The binder covers a largely helical face of an acyl carrier protein from Cyanophyceae, where exposed nonpolar side chains lie among serines, threonines and acidic residues and are bordered by loops. The structures and binding changes described here are computed, not measured.

The target sequence is MSEQAKINETVQDIVLDCIQEVTTQGWGRIQIEQGAAANILAGGGYIDSLGLTSLLIAIEQDIEAELGFTMNLTSTITEITPSSTNPLATVGSLTDYIVDCIHNATVCGGV

The starting design, a minibinder of 81 residues and four helices, is SRPHRLTPAEREERLLERMGAVLDEIADKYLAPGGEAELAELEANRNDPLVRIVLELVRFIRDNPGARFNALVDEFRRRLQ

Binder helix 1 runs along target residues 50–62, helices 2 and 3 meet the loop around target I80, and helices 3 and 4 approach target S49 and W27. Replacements are always in the binder. Each variant is built on and compared with the baseline, the best design up to that point.

Under R18Q/L50S, the predicted affinity moves downward. In helix 1, Q18 still touches target I57 but gives up the salt bridge to target E60 and two hydrogen bonds. In helix 3, S50 trades contact with target L41 for a hydrogen bond to target N86. Either loss could be responsible.

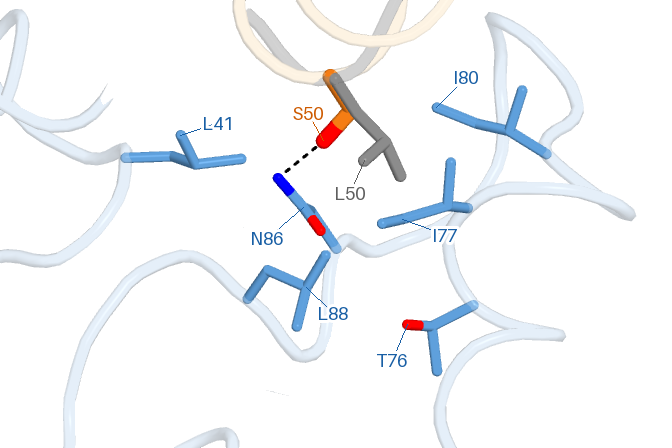
L50S near target L41, I80 and N86, with the old side chain gray, the new one orange and target residues blue. The close-ups each come from a single predicted structure, whose polar contacts are dashed; the discussion ignores those that don't recur across predictions.

Relative to the baseline, I53V/L57M is predicted to disfavor complex formation. The shorter V53 no longer reaches target L41 or D48. Although M57 adds target I77, binder M19, V22 and F60 each lose a contact, suggesting a looser fit beyond helix 3.

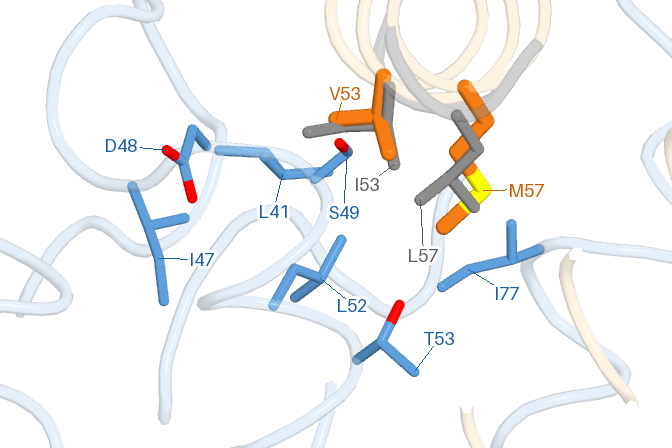
I53V/L57M near target L41, D48, S49 and I77.

The G20A/F76Q variant is expected to bind more strongly and becomes the baseline. A20 makes no steady contact, though alanine generally stabilizes a helix better than glycine. Q76, in helix 4, lies against target W27 as phenylalanine did. Binder M19 now also reaches W27, and binder R11 and L15 engage target A58, so helix 1 may be better seated.

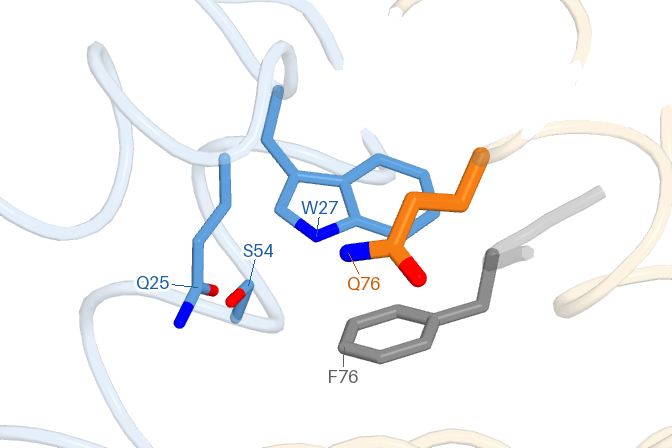
F76Q near target Q25 and W27.

With L57I/L72A, modelled affinity falls sharply. I57 preserves the contact with target S49, whereas A72 loses the leucine's contact with target L50. The recent gains along helix 1 also disappear. Removing nonpolar bulk from helix 4 is a plausible cause.

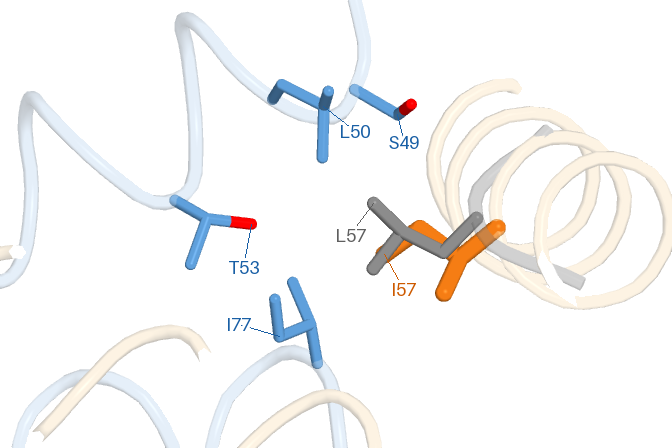
L57I near target S49, L50 and T53.

L15F/R79E seems, in the model, to disfavor the complex strongly. F15 exchanges target A58 for S54, and binder R11 loses three interactions. E79 abandons target G26 and W27 and puts a negative charge where arginine paired with target D48.

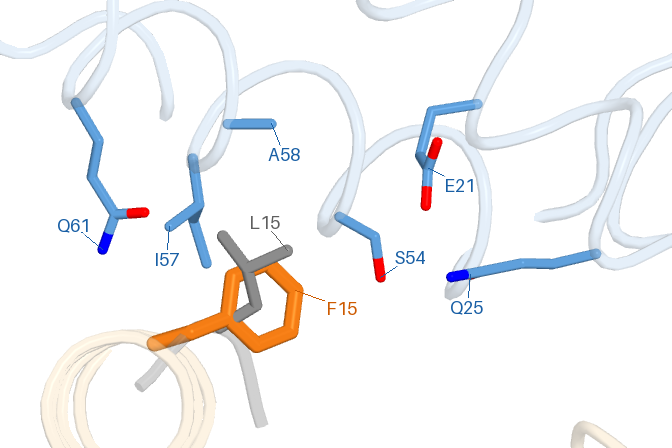
L15F near target S54, I57 and A58.

The R18N/Q76E variant is predicted to bind much less strongly. N18 cannot form the salt bridge to target E60, and E76 moves from target W27 to L50, while binder R79 also leaves W27. Losing a cation and adding an anion probably suits this acidic target poorly.

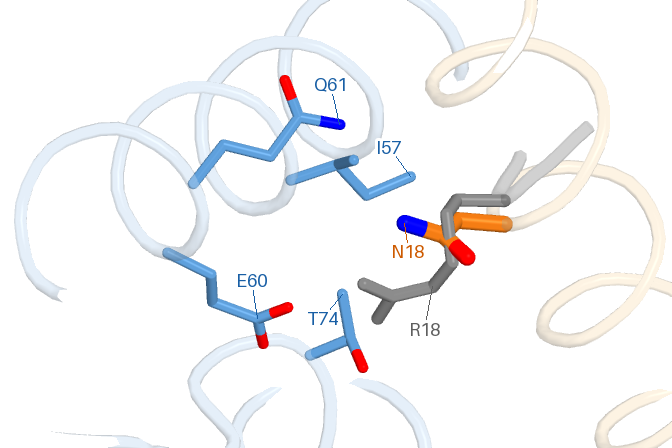
R18N near target I57 and E60.

Under L15K/L57Q/E75D/Q76F, computed affinity hardly moves. K15 retains contact with target I57 and A58 while its amine finds target E21, Q25 and S54. Q57 hydrogen-bonds to target T53, D75 stays peripheral, and F76 rests against target Q25 and W27. The added polar bonds bring no net benefit, perhaps because they displace bonds to water.

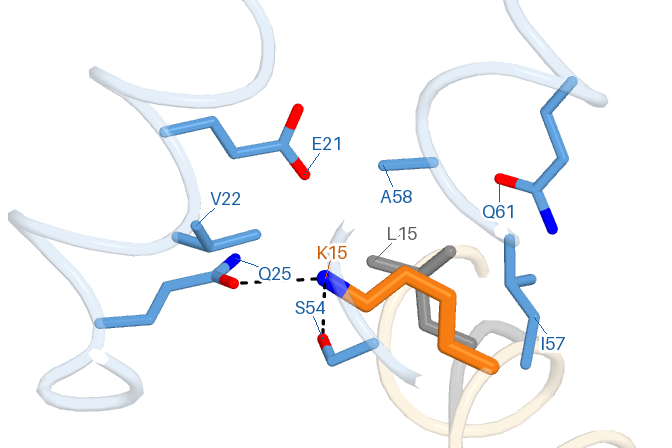
L15K near target E21, Q25, S54 and I57.

Relative to the baseline, T7P/E12Q/L15I/E25I is predicted to favor complex formation, and all four replacements are carried forward. Q12 removes a negative charge near target E21, hydrogen-bonds to it, and touches target Q25. I15 adds target S54 to I57 and A58, while I25 keeps contact with target T78 without the hydrogen bond. P7 makes no steady contact but may stiffen the N-terminal loop, where binder R2 now lies against target D13, I14 and D17. Their separate contributions are unresolved.

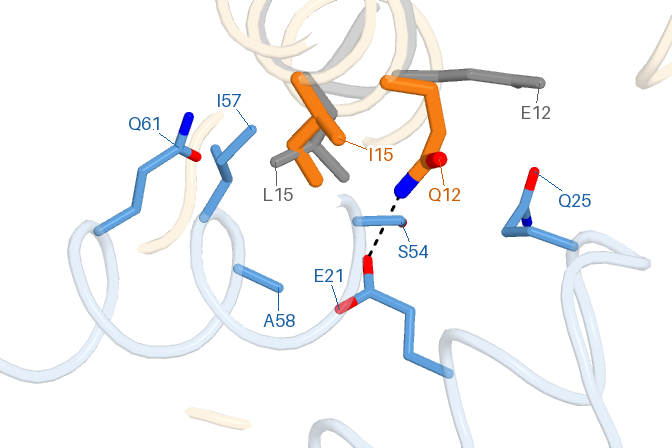
L15I/E12Q near target E21, Q25, S54, I57 and A58.

The R11P/Q12E/E75D/R79Y variant is expected to bind far more weakly. None of the new residues holds a steady contact, and the binder shifts position. The salt bridges from R11 to target E21 and D62 and from R79 to target D48 vanish, and proline probably also distorts helix 1.

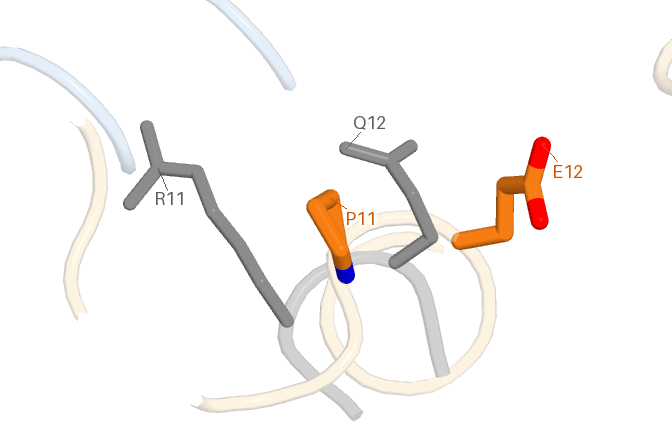
R11P/Q12E, with the old binder laid onto the new pose and no target residue close enough to be drawn.

With I15N/L16Y, predicted affinity stays about level. N15 loses target A58 but hydrogen-bonds to the side chain and backbone of target S54, which may compensate. Y16 only grazes target W27, against which the leucine rested.

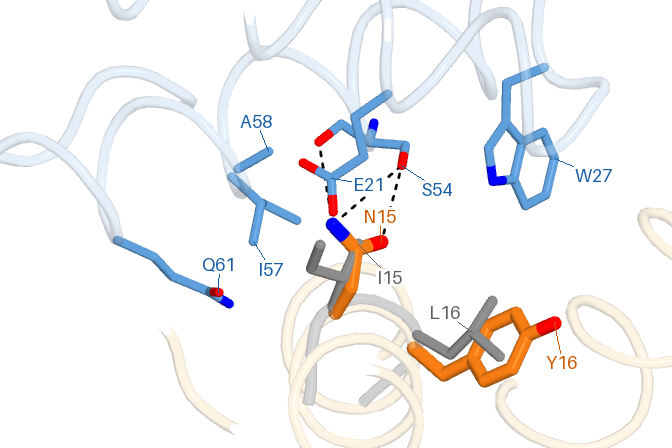
I15N/L16Y near target W27, S54 and I57.

R11K/R18I/I53L/R79H appears in the model to be strongly unfavorable to the complex. K11 keeps both salt bridges but not the hydrogen bonds to target A58 and Q61. I18 loses the pairing with target E60, and H79 offers target D48 a hydrogen bond in place of a salt bridge. L53 keeps the isoleucine's contacts and adds D48, making the three lost arginines the likelier cause.

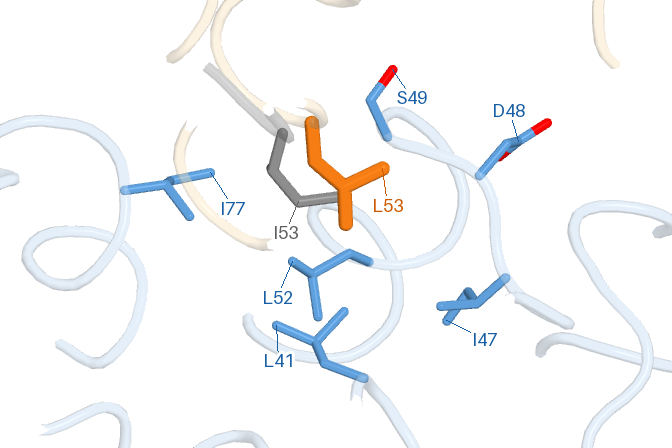
I53L near target L41, D48, S49 and L52.

The G35N/F60E/Q76F/L80R variant is computed to bind about as strongly as the baseline. N35, in helix 2, has no steady contact, and E60 still touches target L50. F76 trades a backbone hydrogen bond for nonpolar contact with target Q25, and R80 keeps Q25 while losing target G26. Most contacts thus survive the change in chemistry.

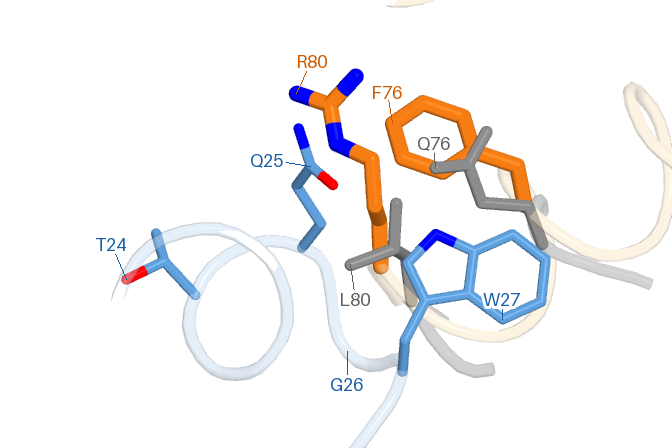
Q76F/L80R near target Q25, G26 and W27.

Under H4K/R11M/M19E/F60Y, predicted affinity drops steeply. M11 touches only target A58, leaving the arginine's acidic partners behind. M19 spanned target W27, L50, T53, S54 and I57, whereas E19 keeps only T53 and S54 and brings a charge into a largely nonpolar patch. Y60 loses target L50, and K4, like the histidine, contributes little contact.

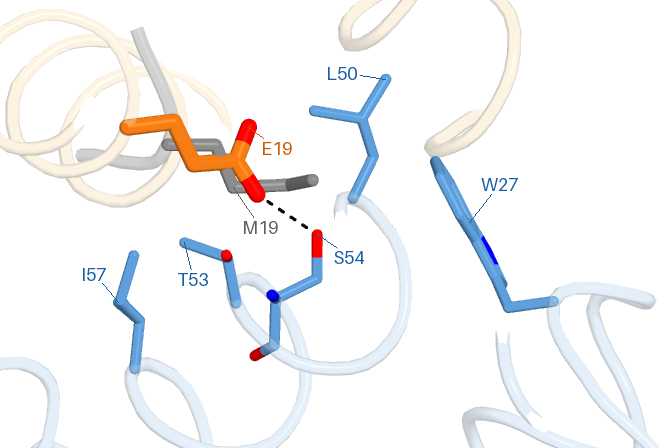
M19E near target W27, L50, T53, S54 and I57.

Relative to the baseline, I26T/I53L is predicted to leave complex formation essentially unaffected. The smaller T26 only brushes target T78, and L53 exchanges target L52 for D48 while retaining L41 and S49. Leucine therefore seems tolerable at binder position 53.

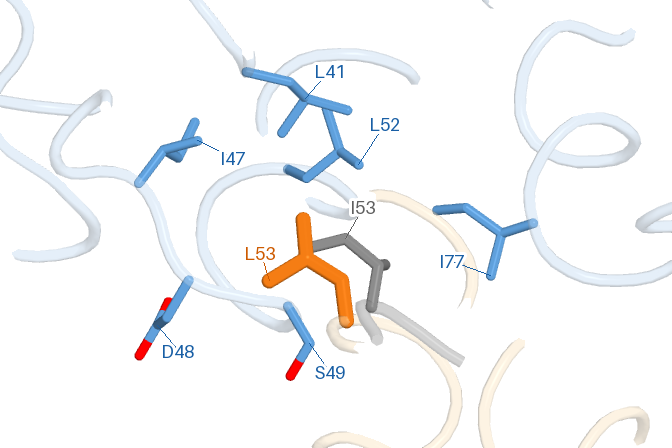
I53L near target L41, D48, S49 and L52.

The I15V/V51R/E56R/L57Y variant is expected to bind much more weakly. V15 loses target A58, and R51 adds a hydrogen bond to the backbone of target T81. R56 removes a like charge near target D48 but gives up a hydrogen bond to the target S49 backbone. Y57 bonds there instead and reaches target L50, T53 and I77. Its bulk may displace helix 1, since binder Q12, M19 and I26 each lose an interaction.

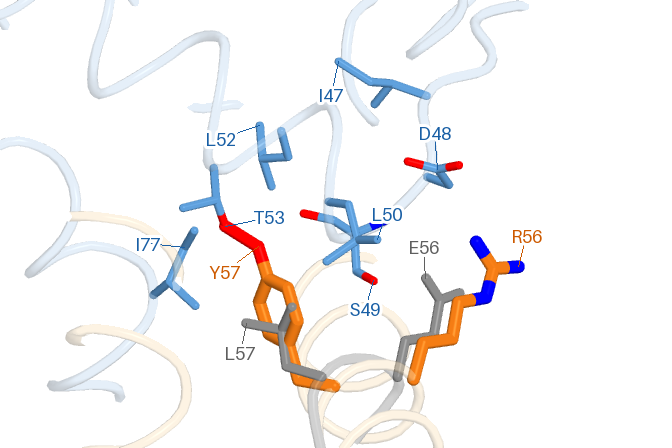
L57Y/E56R near target D48, S49, T53 and I77.

With Q12E/L16F/L57I/Q76K, modelled affinity is little changed. E12 loses target E21 and Q25, F16 scarcely meets target W27, I57 keeps target S49, and K76 lies along Q25 and W27. The contacts at binder position 12 appear dispensable here. The tolerance of I57 also points toward L72A as the source of that pair's earlier decline.

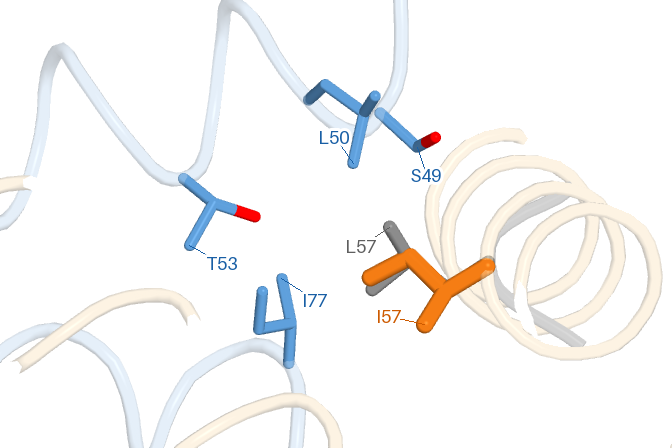
L57I near target S49, L50 and T53.

R2F/E41K/I53V/Q76P is predicted to disfavor the complex. F2 stays against target I14, D17 and E66 but cannot form salt bridges with the two acids. K41 has no steady contact, and V53 keeps the isoleucine's partners. P76 loses the hydrogen bond to the target Q25 backbone and may bend helix 4.

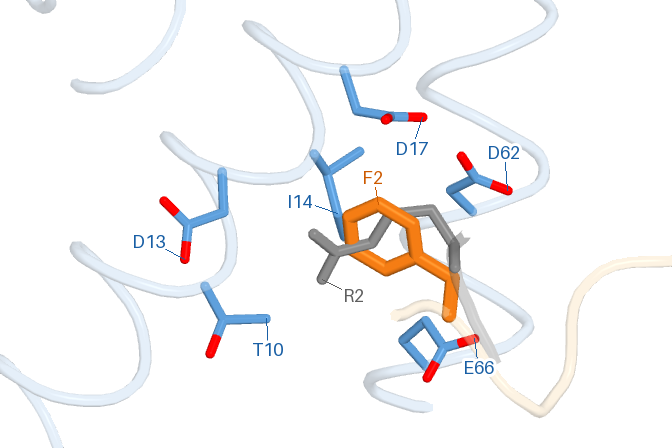
R2F near target I14, D17 and E66.

The R18Y/Y30M/V54I/F60V variant is computed to bind less strongly. I54 still meets target I77 and I80, V60 still meets target L50, and M30 loses only a marginal contact with target I80. Y18, like every replacement at this position, keeps target I57 but loses E60, implicating that salt bridge.

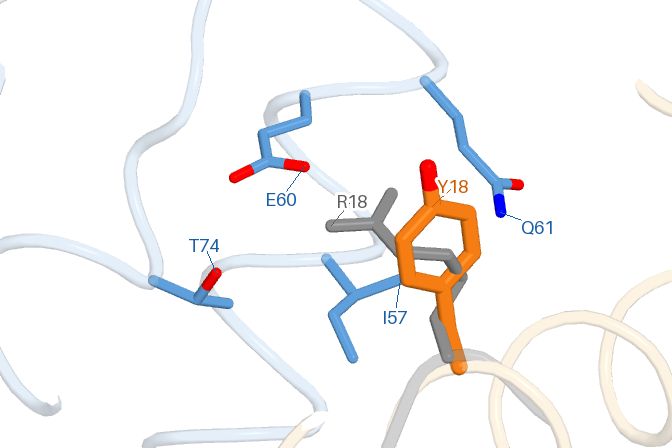
R18Y near target I57 and E60.

Under R5Q/F60L, the predicted affinity moves downward. L60 retains target L50, but in the N-terminal loop Q5 substitutes a hydrogen bond to target D62 for salt bridges to both E21 and D62. Binder R11 and Q12 also lose interactions with target E21, suggesting that R5 helps organize this polar cluster.

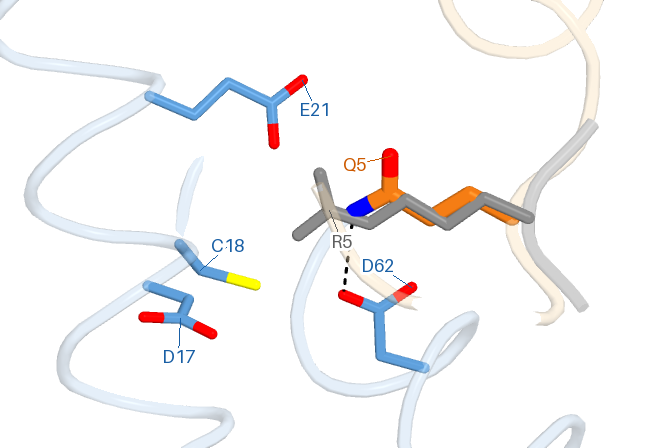
R5Q near target E21 and D62.

The best design overall carries T7P/E12Q/L15I/G20A/E25I/F76Q. It has a confidently modelled interface and is predicted to bind far more strongly than the starting design.

Its sequence is SRPHRLPPAERQERILERMAAVLDIIADKYLAPGGEAELAELEANRNDPLVRIVLELVRFIRDNPGARFNALVDEQRRRLQ

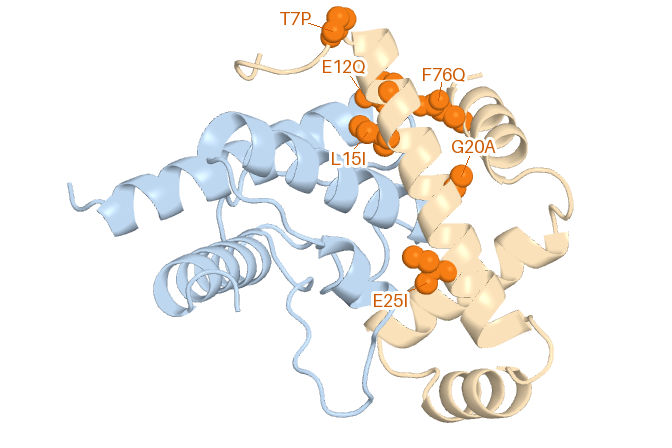
The final complex, with the target pale blue, the binder pale orange and side chains that differ from the start as orange spheres.

Against this target, the predictions favor a nonpolar center bordered by arginines. Binder R11 pairs with target E21 and D62, R18 with target E60, and R79 with target D48, while R2 and R5 extend the pairing through the N-terminal loop. Every variant replacing one of these arginines is predicted to bind more weakly, although each also carries other replacements.

At the center, the favored design places flexible, nonpolar M19 between target W27 and I57, and I15 against target S54, I57 and A58. Medium aliphatic residues at binder positions 50, 53, 54, 57 and 72 cover the nearby loops and target L50. Polar side chains that find hydrogen-bond partners appear tolerable at binder positions 15 and 57, and position 76 accommodates glutamine, phenylalanine or lysine beside target W27.

With the same caution about combined replacements, the predictions argue against acidic residues at binder positions 19, 76 and 79, aromatic rings at 15 and 57, smaller side chains at 53 and 72, and proline within the contacting helices. Added hydrogen bonds do not by themselves promise stronger predicted binding, particularly when they cost a salt bridge.